Target sequence: MRVYYDSDADVNLIKAKKVAVVGYGSQGHAHALNLKESGVKELVVALRKGSAAVAKAEAAGLRVMTPEEAAAWADVVMILTPDEGQGDLYRDSLAANLKPGAAIAFAHGLNIHFNLIEPRADIDVFMIAPKGPGHTVRSEYQRGGGVPCLVAVAQNPSGNALDIALSYASAIGGGRAGIIET

Starting binder sequence: DDDDDDEYYEEIADEFLEDFERIADRLRRRGERMSERDEREVLRIARPFFSRHGATDIYERFKERFERRFR

Folding the sequences together gives this model.
Amino acid sequence: MRVYYDSDADVNLIKAKKVAVVGYGSQGHAHALNLKESGVKELVVALRKGSAAVAKAEAAGLRVMTPEEAAAWADVVMILTPDEGQGDLYRDSLAANLKPGAAIAFAHGLNIHFNLIEPRADIDVFMIAPKGPGHTVRSEYQRGGGVPCLVAVAQNPSGNALDIALSYASAIGGGRAGIIET
Amino acid sequence: DDDDDDEYYEEIADEFLEDFERIADRLRRRGERMSERDEREVLRIARPFFSRHGATDIYERFKERFERRFR
């Protein structure tokens, strides 16, 4: 078992990426706001047109795209929609649009997601699971702390998936508490 | 209600135990073990989170269950 802290992560990796957060609920708002405040230069929230969450995301100063637009644009796509819809999201909106060598990420249940999703072979796939509710992930970050995160790499065609996952986890506050590789 | 918060932190503690059980099982299949140092690190990581959120009793039960499973 390896445990990582901010000193073990290169936050500049995720800061230089085009990052899309799909969904703006409990975890989604926490991830998006923490990433923005950590200095991710190009960040969007991906939401369907007409979603009630669009106004909330824009009022928070976040740029919004549709899932299809976000997939074609992003280097890293964090999927924070409800689990039962993630298979359809991937098949209908992400699979054809993801750039070669992009990454998709999940916040829990990596083996559950593989039962619902068969990712393209050229895509990095990893989990970053903060161990706390979204409001706590957000509030701990704002106080200069964080919640512990688990990370796992499921697919690594780039050879860099763990480094990117650690960078993301650090950017949402996990490196202040402990990032545990599973 | 305060009971809702306690239930939430109980669920987090249970998830931690399940995650570490899976890690321990994976290590055992490779002929490896979670080191005593790694076990102490886990407890050191978990304690401030629970205590800062008023869940110190939940942390103490997590610690007891963790030590029983991995000692």

The target is the N-terminal Rossmann domain of ketol-acid reductoisomerase (NADP+) from Acidiphilium cryptum. The site combines a nonpolar patch (M1, V3, P148, L150, I180) with polar residues such as Y5, K131, T136 and E140. The 71-residue minibinder meets it with helices 1 and 2. All structures and binding effects here are computed predictions, not measurements. Mutations always refer to the binder.

## Variant 1: Y8E/M34F

Binder Y8, in helix 1, rests on target P133, while loop residue M34 grazes target M1. Predicted affinity improves over the starting design. E8 and F34 make much the same contacts, leaving the gain unexplained. This variant becomes the running best.

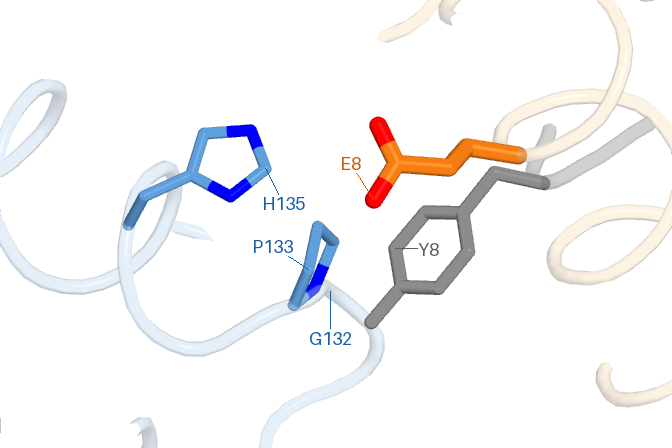
Y8E near target G132, P133 and H135, with the old side chain gray, the new one orange and target residues blue. Each close-up shows one of several predicted models, with close polar atoms joined by dashes; the description keeps to bonds found in a majority of the models.

## Variant 2: E15M/S51T

E15 in helix 1 forms a salt bridge with target K131; S51 in helix 2 has no lasting contact. This form is predicted to grip the target less tightly. M15 only brushes K131 and T51 stays free, suggesting that position 15 suits a polar side chain.

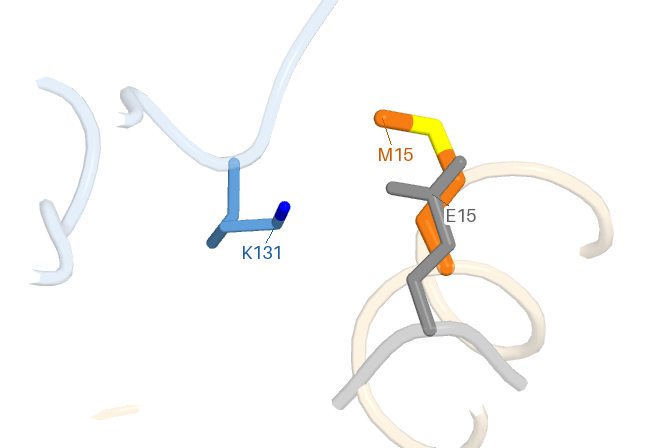
E15M beside target K131.

## Variant 3: D19Q/R44K

D19 in helix 1 pairs with target K131 and touches L150, while R44 in helix 2 hydrogen-bonds to target Y5. The change greatly hurts predicted binding. No reliable bound arrangement emerges. Losing the charge opposite K131 may be responsible, though R44K could contribute.

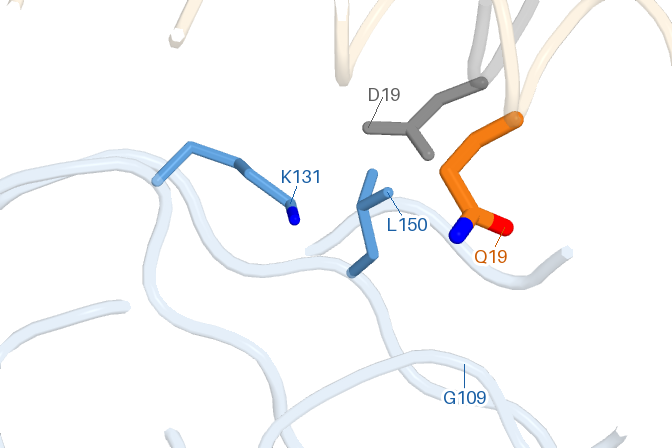
D19Q with target G109, K131 and L150.

## Variant 4: D19F/F34Y/D38E

D19 bridges to target K131, while D38 in helix 2 and, faintly, F34 touch target M1. With these mutations, the computed verdict is severe impairment. The binder cannot be placed with confidence. Phenylalanine cannot form a salt bridge, one plausible cause among the three changes.

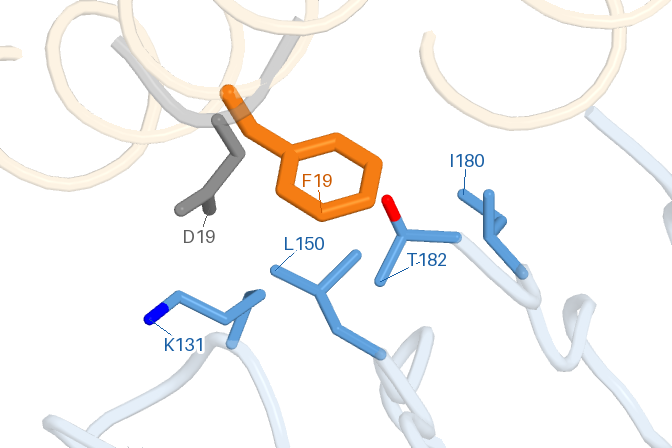
D19F among target K131, L150, I180 and T182.

## Variant 5: Y9T/F20M/E41W

In helix 1, Y9 skims target T136 and F20 lies against target M1 and I180. E41 in helix 2 touches target M1 and V3 and hydrogen-bonds to Y5. In modelled binding, this variant falls far short of the running best. W41 adds target G178 and I180, but M20 touches only L150 and T9 grazes P133. Binder I45 and F49 lose some contacts, so the bulky tryptophan may disturb nearby packing.

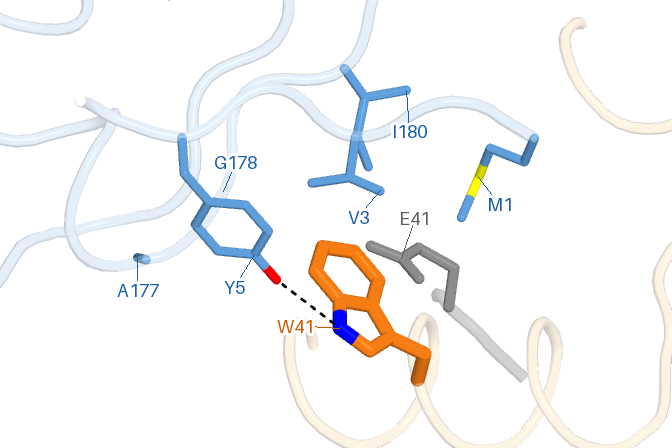
E41W with target M1, V3, Y5, G178 and I180.

## Variant 6: D19E/L27D

D19 pairs with target K131, whereas L27, further along helix 1, has no stable target partner. Predicted affinity is sharply diminished, and there is no dependable pose to inspect. Glutamate keeps the charge, so length may matter at position 19; alternatively, aspartate at 27 may destabilize the binder's fold.

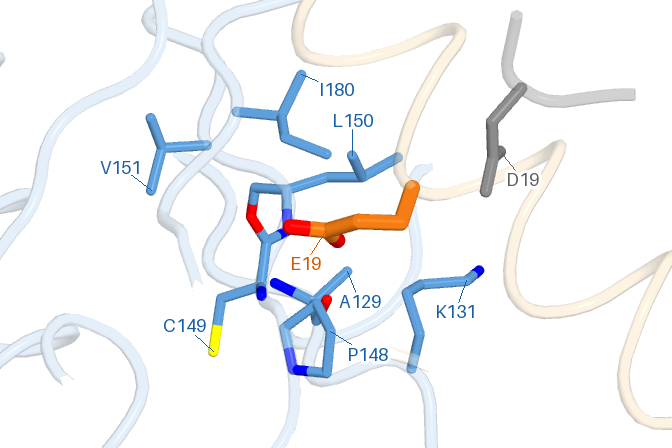
D19E laid onto the earlier design's pose, near target K131, P148, L150 and I180.

## Variant 7: F20G/E41D

F20 covers target M1 and I180, and E41 reaches target M1, V3 and Y5. This form is expected to hold the target less tightly. G20 loses contact and D41 only grazes M1 and V3, although binder I23 now meets M1. The smaller residues probably leave the nonpolar patch poorly covered.

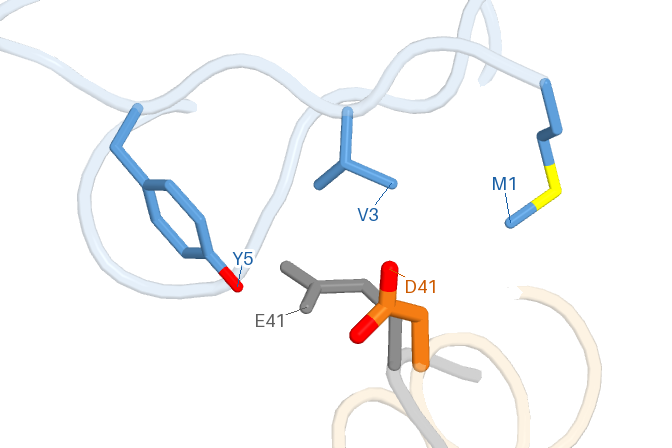
E41D facing target M1, V3 and Y5.

## Variant 8: F34L/E41Y

F34 brushes target M1, and E41 lies on target M1 and V3 while bonding to Y5. The change badly hurts computed binding, and no convincing complex results. As in variant 5, an aromatic ring may fit poorly at position 41, though neither variant isolates it.

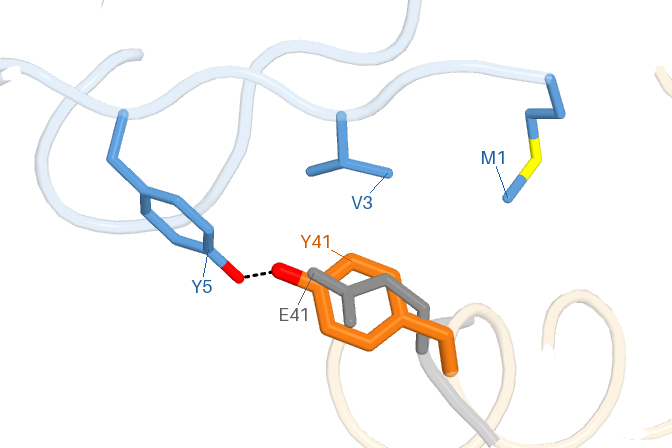
E41Y beside target M1, V3 and Y5.

## Variant 9: E8Q/R52A

E8 rests on target P133. R52 in helix 2 bridges to target E140 but also lies against the like-charged R143. The predicted verdict is essentially no change. Q8 keeps its contact, and A52 scarcely reaches R143. Lost attraction and relieved repulsion may cancel. Variant 1 remains the running best.

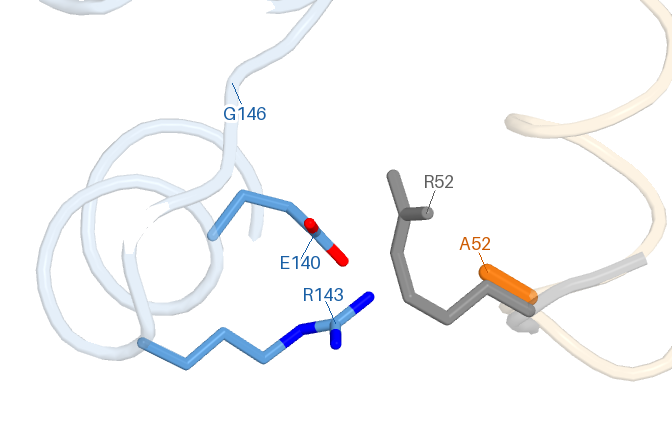
R52A near target E140, R143 and G146.

## Variant 10: E8D/F16L

E8 touches target P133, and F16 in helix 1 sits against target K131 and P148. This variant outperforms the running best in predicted binding. D8 has no lasting contact and L16 keeps only K131, so the contacts do not explain the gain. Both mutations are carried forward.

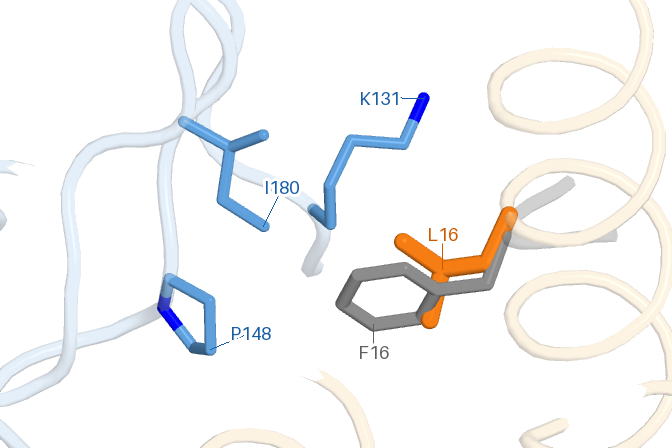
F16L with target K131, P148 and I180.

## Variant 11: E7R/E15Q/I45V

In helix 1, E7 hydrogen-bonds to target H135 and E15 pairs with target K131. I45 in helix 2 covers target V3, P148 and I180. Computed affinity improves, making this the running best.

The binder shifts: R7 leaves H135, V45 keeps its partners, and Q15 lies along K131 and hydrogen-bonds to the target G132 backbone. Binder D8 gains hydrogen bonds to target H135 and T136. These bonds may outweigh the losses, which include the links from binder E41 to Y5 and binder R52 to E140.

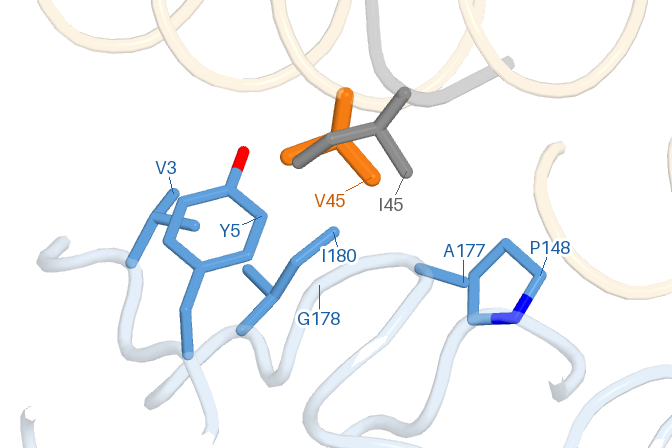
I45V among target V3, P148, G178 and I180.

## Variant 12: F20L/R37A

F20 now contacts target M1, L150 and I180; R37 in helix 2 has no regular partner. This form is predicted to grip far less tightly. L20 loses contact, the binder moves, and its D8 gives up both hydrogen bonds, despite new contacts by its Y9 and I12. Leucine probably cannot fill the ring's space.

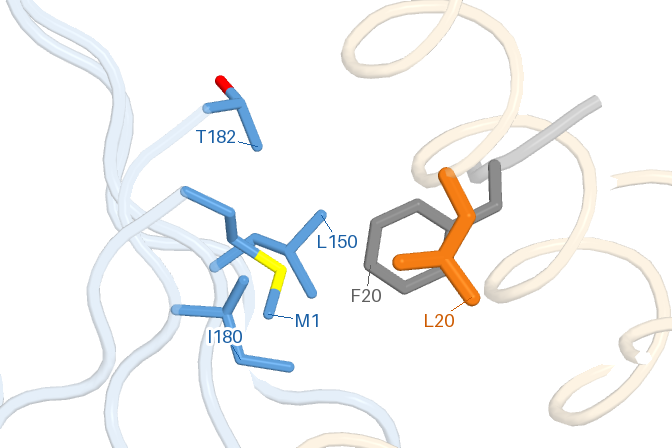
F20L with target M1, L150, I180 and T182.

## Variant 13: I12V/F70A

I12 in helix 1 leans on target K131, while F70 in helix 3 makes no sustained target contact. The change helps predicted binding. V12 still meets K131 and A70 remains free, so the cause is unclear. Both mutations are kept.

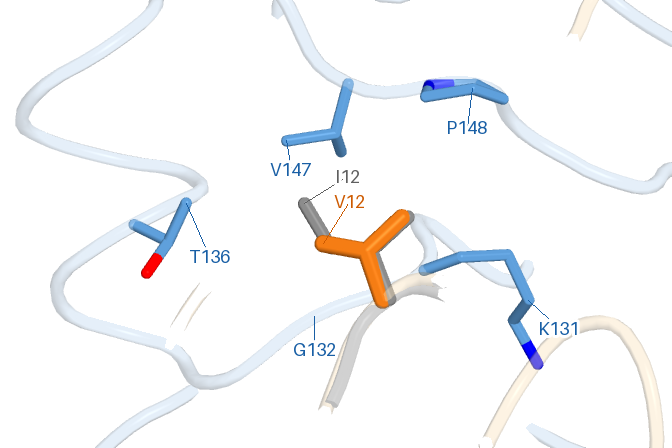
I12V near target K131, G132 and T136.

## Variant 14: V42H/V45T

In helix 2, V42 touches target M1 and V45 nestles against target V3, P148, G178 and I180. If these mutations are introduced, the expected verdict is severe impairment. No trustworthy pose is found. Both put polar groups against nonpolar surface, where shedding water is probably costly.

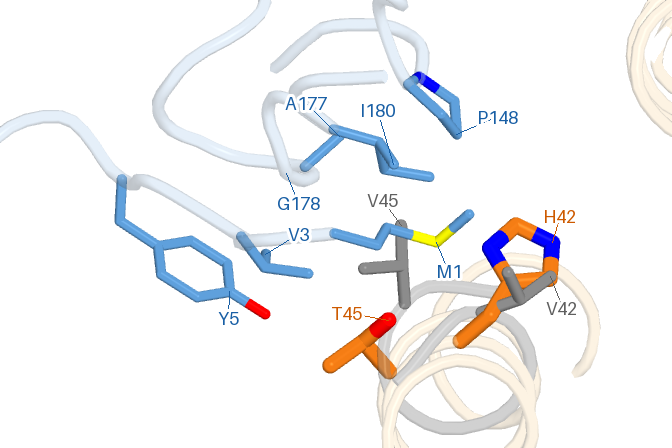
V45T and V42H laid onto the earlier design's pose, near target M1, V3, P148 and I180.

## Variant 15: P48R/H53R/F66L

H53 in helix 2 hydrogen-bonds to target E140; binder P48 (helix 2) and F66 (helix 3) lack stable target contacts. Modelled binding parallels the running best. R53 forms a salt bridge with E140 and bonds to the target G146 backbone, R48 grazes target Y5, and L66 stays free. Competition from water may limit the value of these bonds. The mutations are not kept.

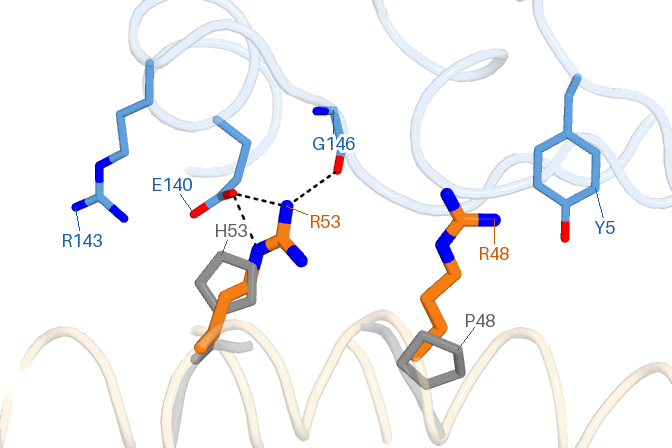
H53R and P48R with target Y5, E140, R143 and G146.

## Variant 16: D8E/H53A

D8 hydrogen-bonds to target H135 and T136, and H53 to target E140. Predicted affinity is roughly retained. E8 preserves both bonds. A53 loses E140, but binder R52 regains its salt bridge there, perhaps compensating. The running best stands.

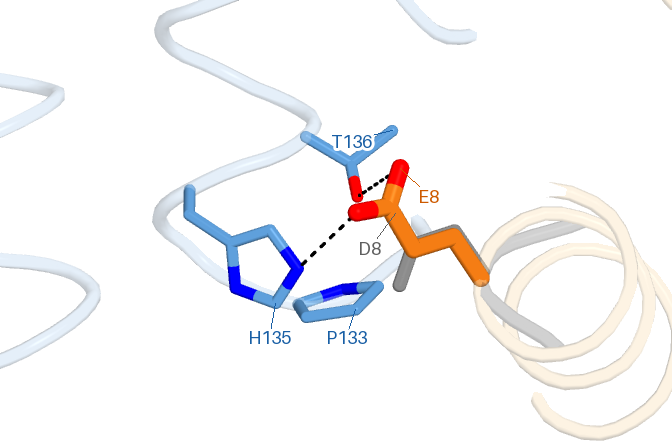
D8E beside target P133, H135 and T136.

## What the target favors

The overall best is variant 13, which carries E7R/Y8D/I12V/E15Q/F16L/M34F/I45V/F70A. Its interface is confidently modelled, and its predicted binding is far better than the starting design's.

Final binder sequence: DDDDDDRDYEEVADQLLEDFERIADRLRRRGERFSERDEREVLRVARPFFSRHGATDIYERFKERFERRAR

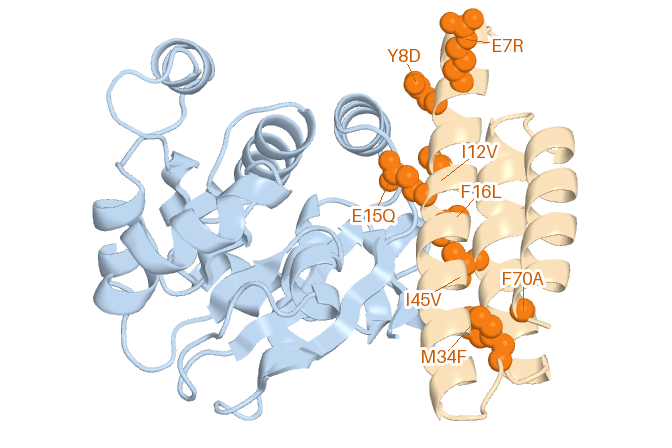
The whole final complex, with the target pale blue, the binder pale orange and side chains that differ from the start as orange spheres.

Because every variant combines mutations, preferences at single positions are inferences. The predictions favor nonpolar cover for the target's nonpolar patch: phenylalanine at binder position 20 against M1, L150 and I180, valine at 42 against M1, and valine at 45 against V3, P148 and I180. Binder F49, never varied, extends this cover to target V147.

Around target K131, they favor aspartate at binder position 19, a hydrogen-bonding residue such as glutamine at 15, and aliphatic residues at 12 and 16. Either aspartate or glutamate at 8 can engage target H135 and T136, while positions 52 and 53, facing target E140, tolerate substitution.

The predictions argue against replacing binder D19 or F20, even conservatively, and against methionine at 15, aromatic or shortened side chains in place of E41, and polar residues at 42 and 45.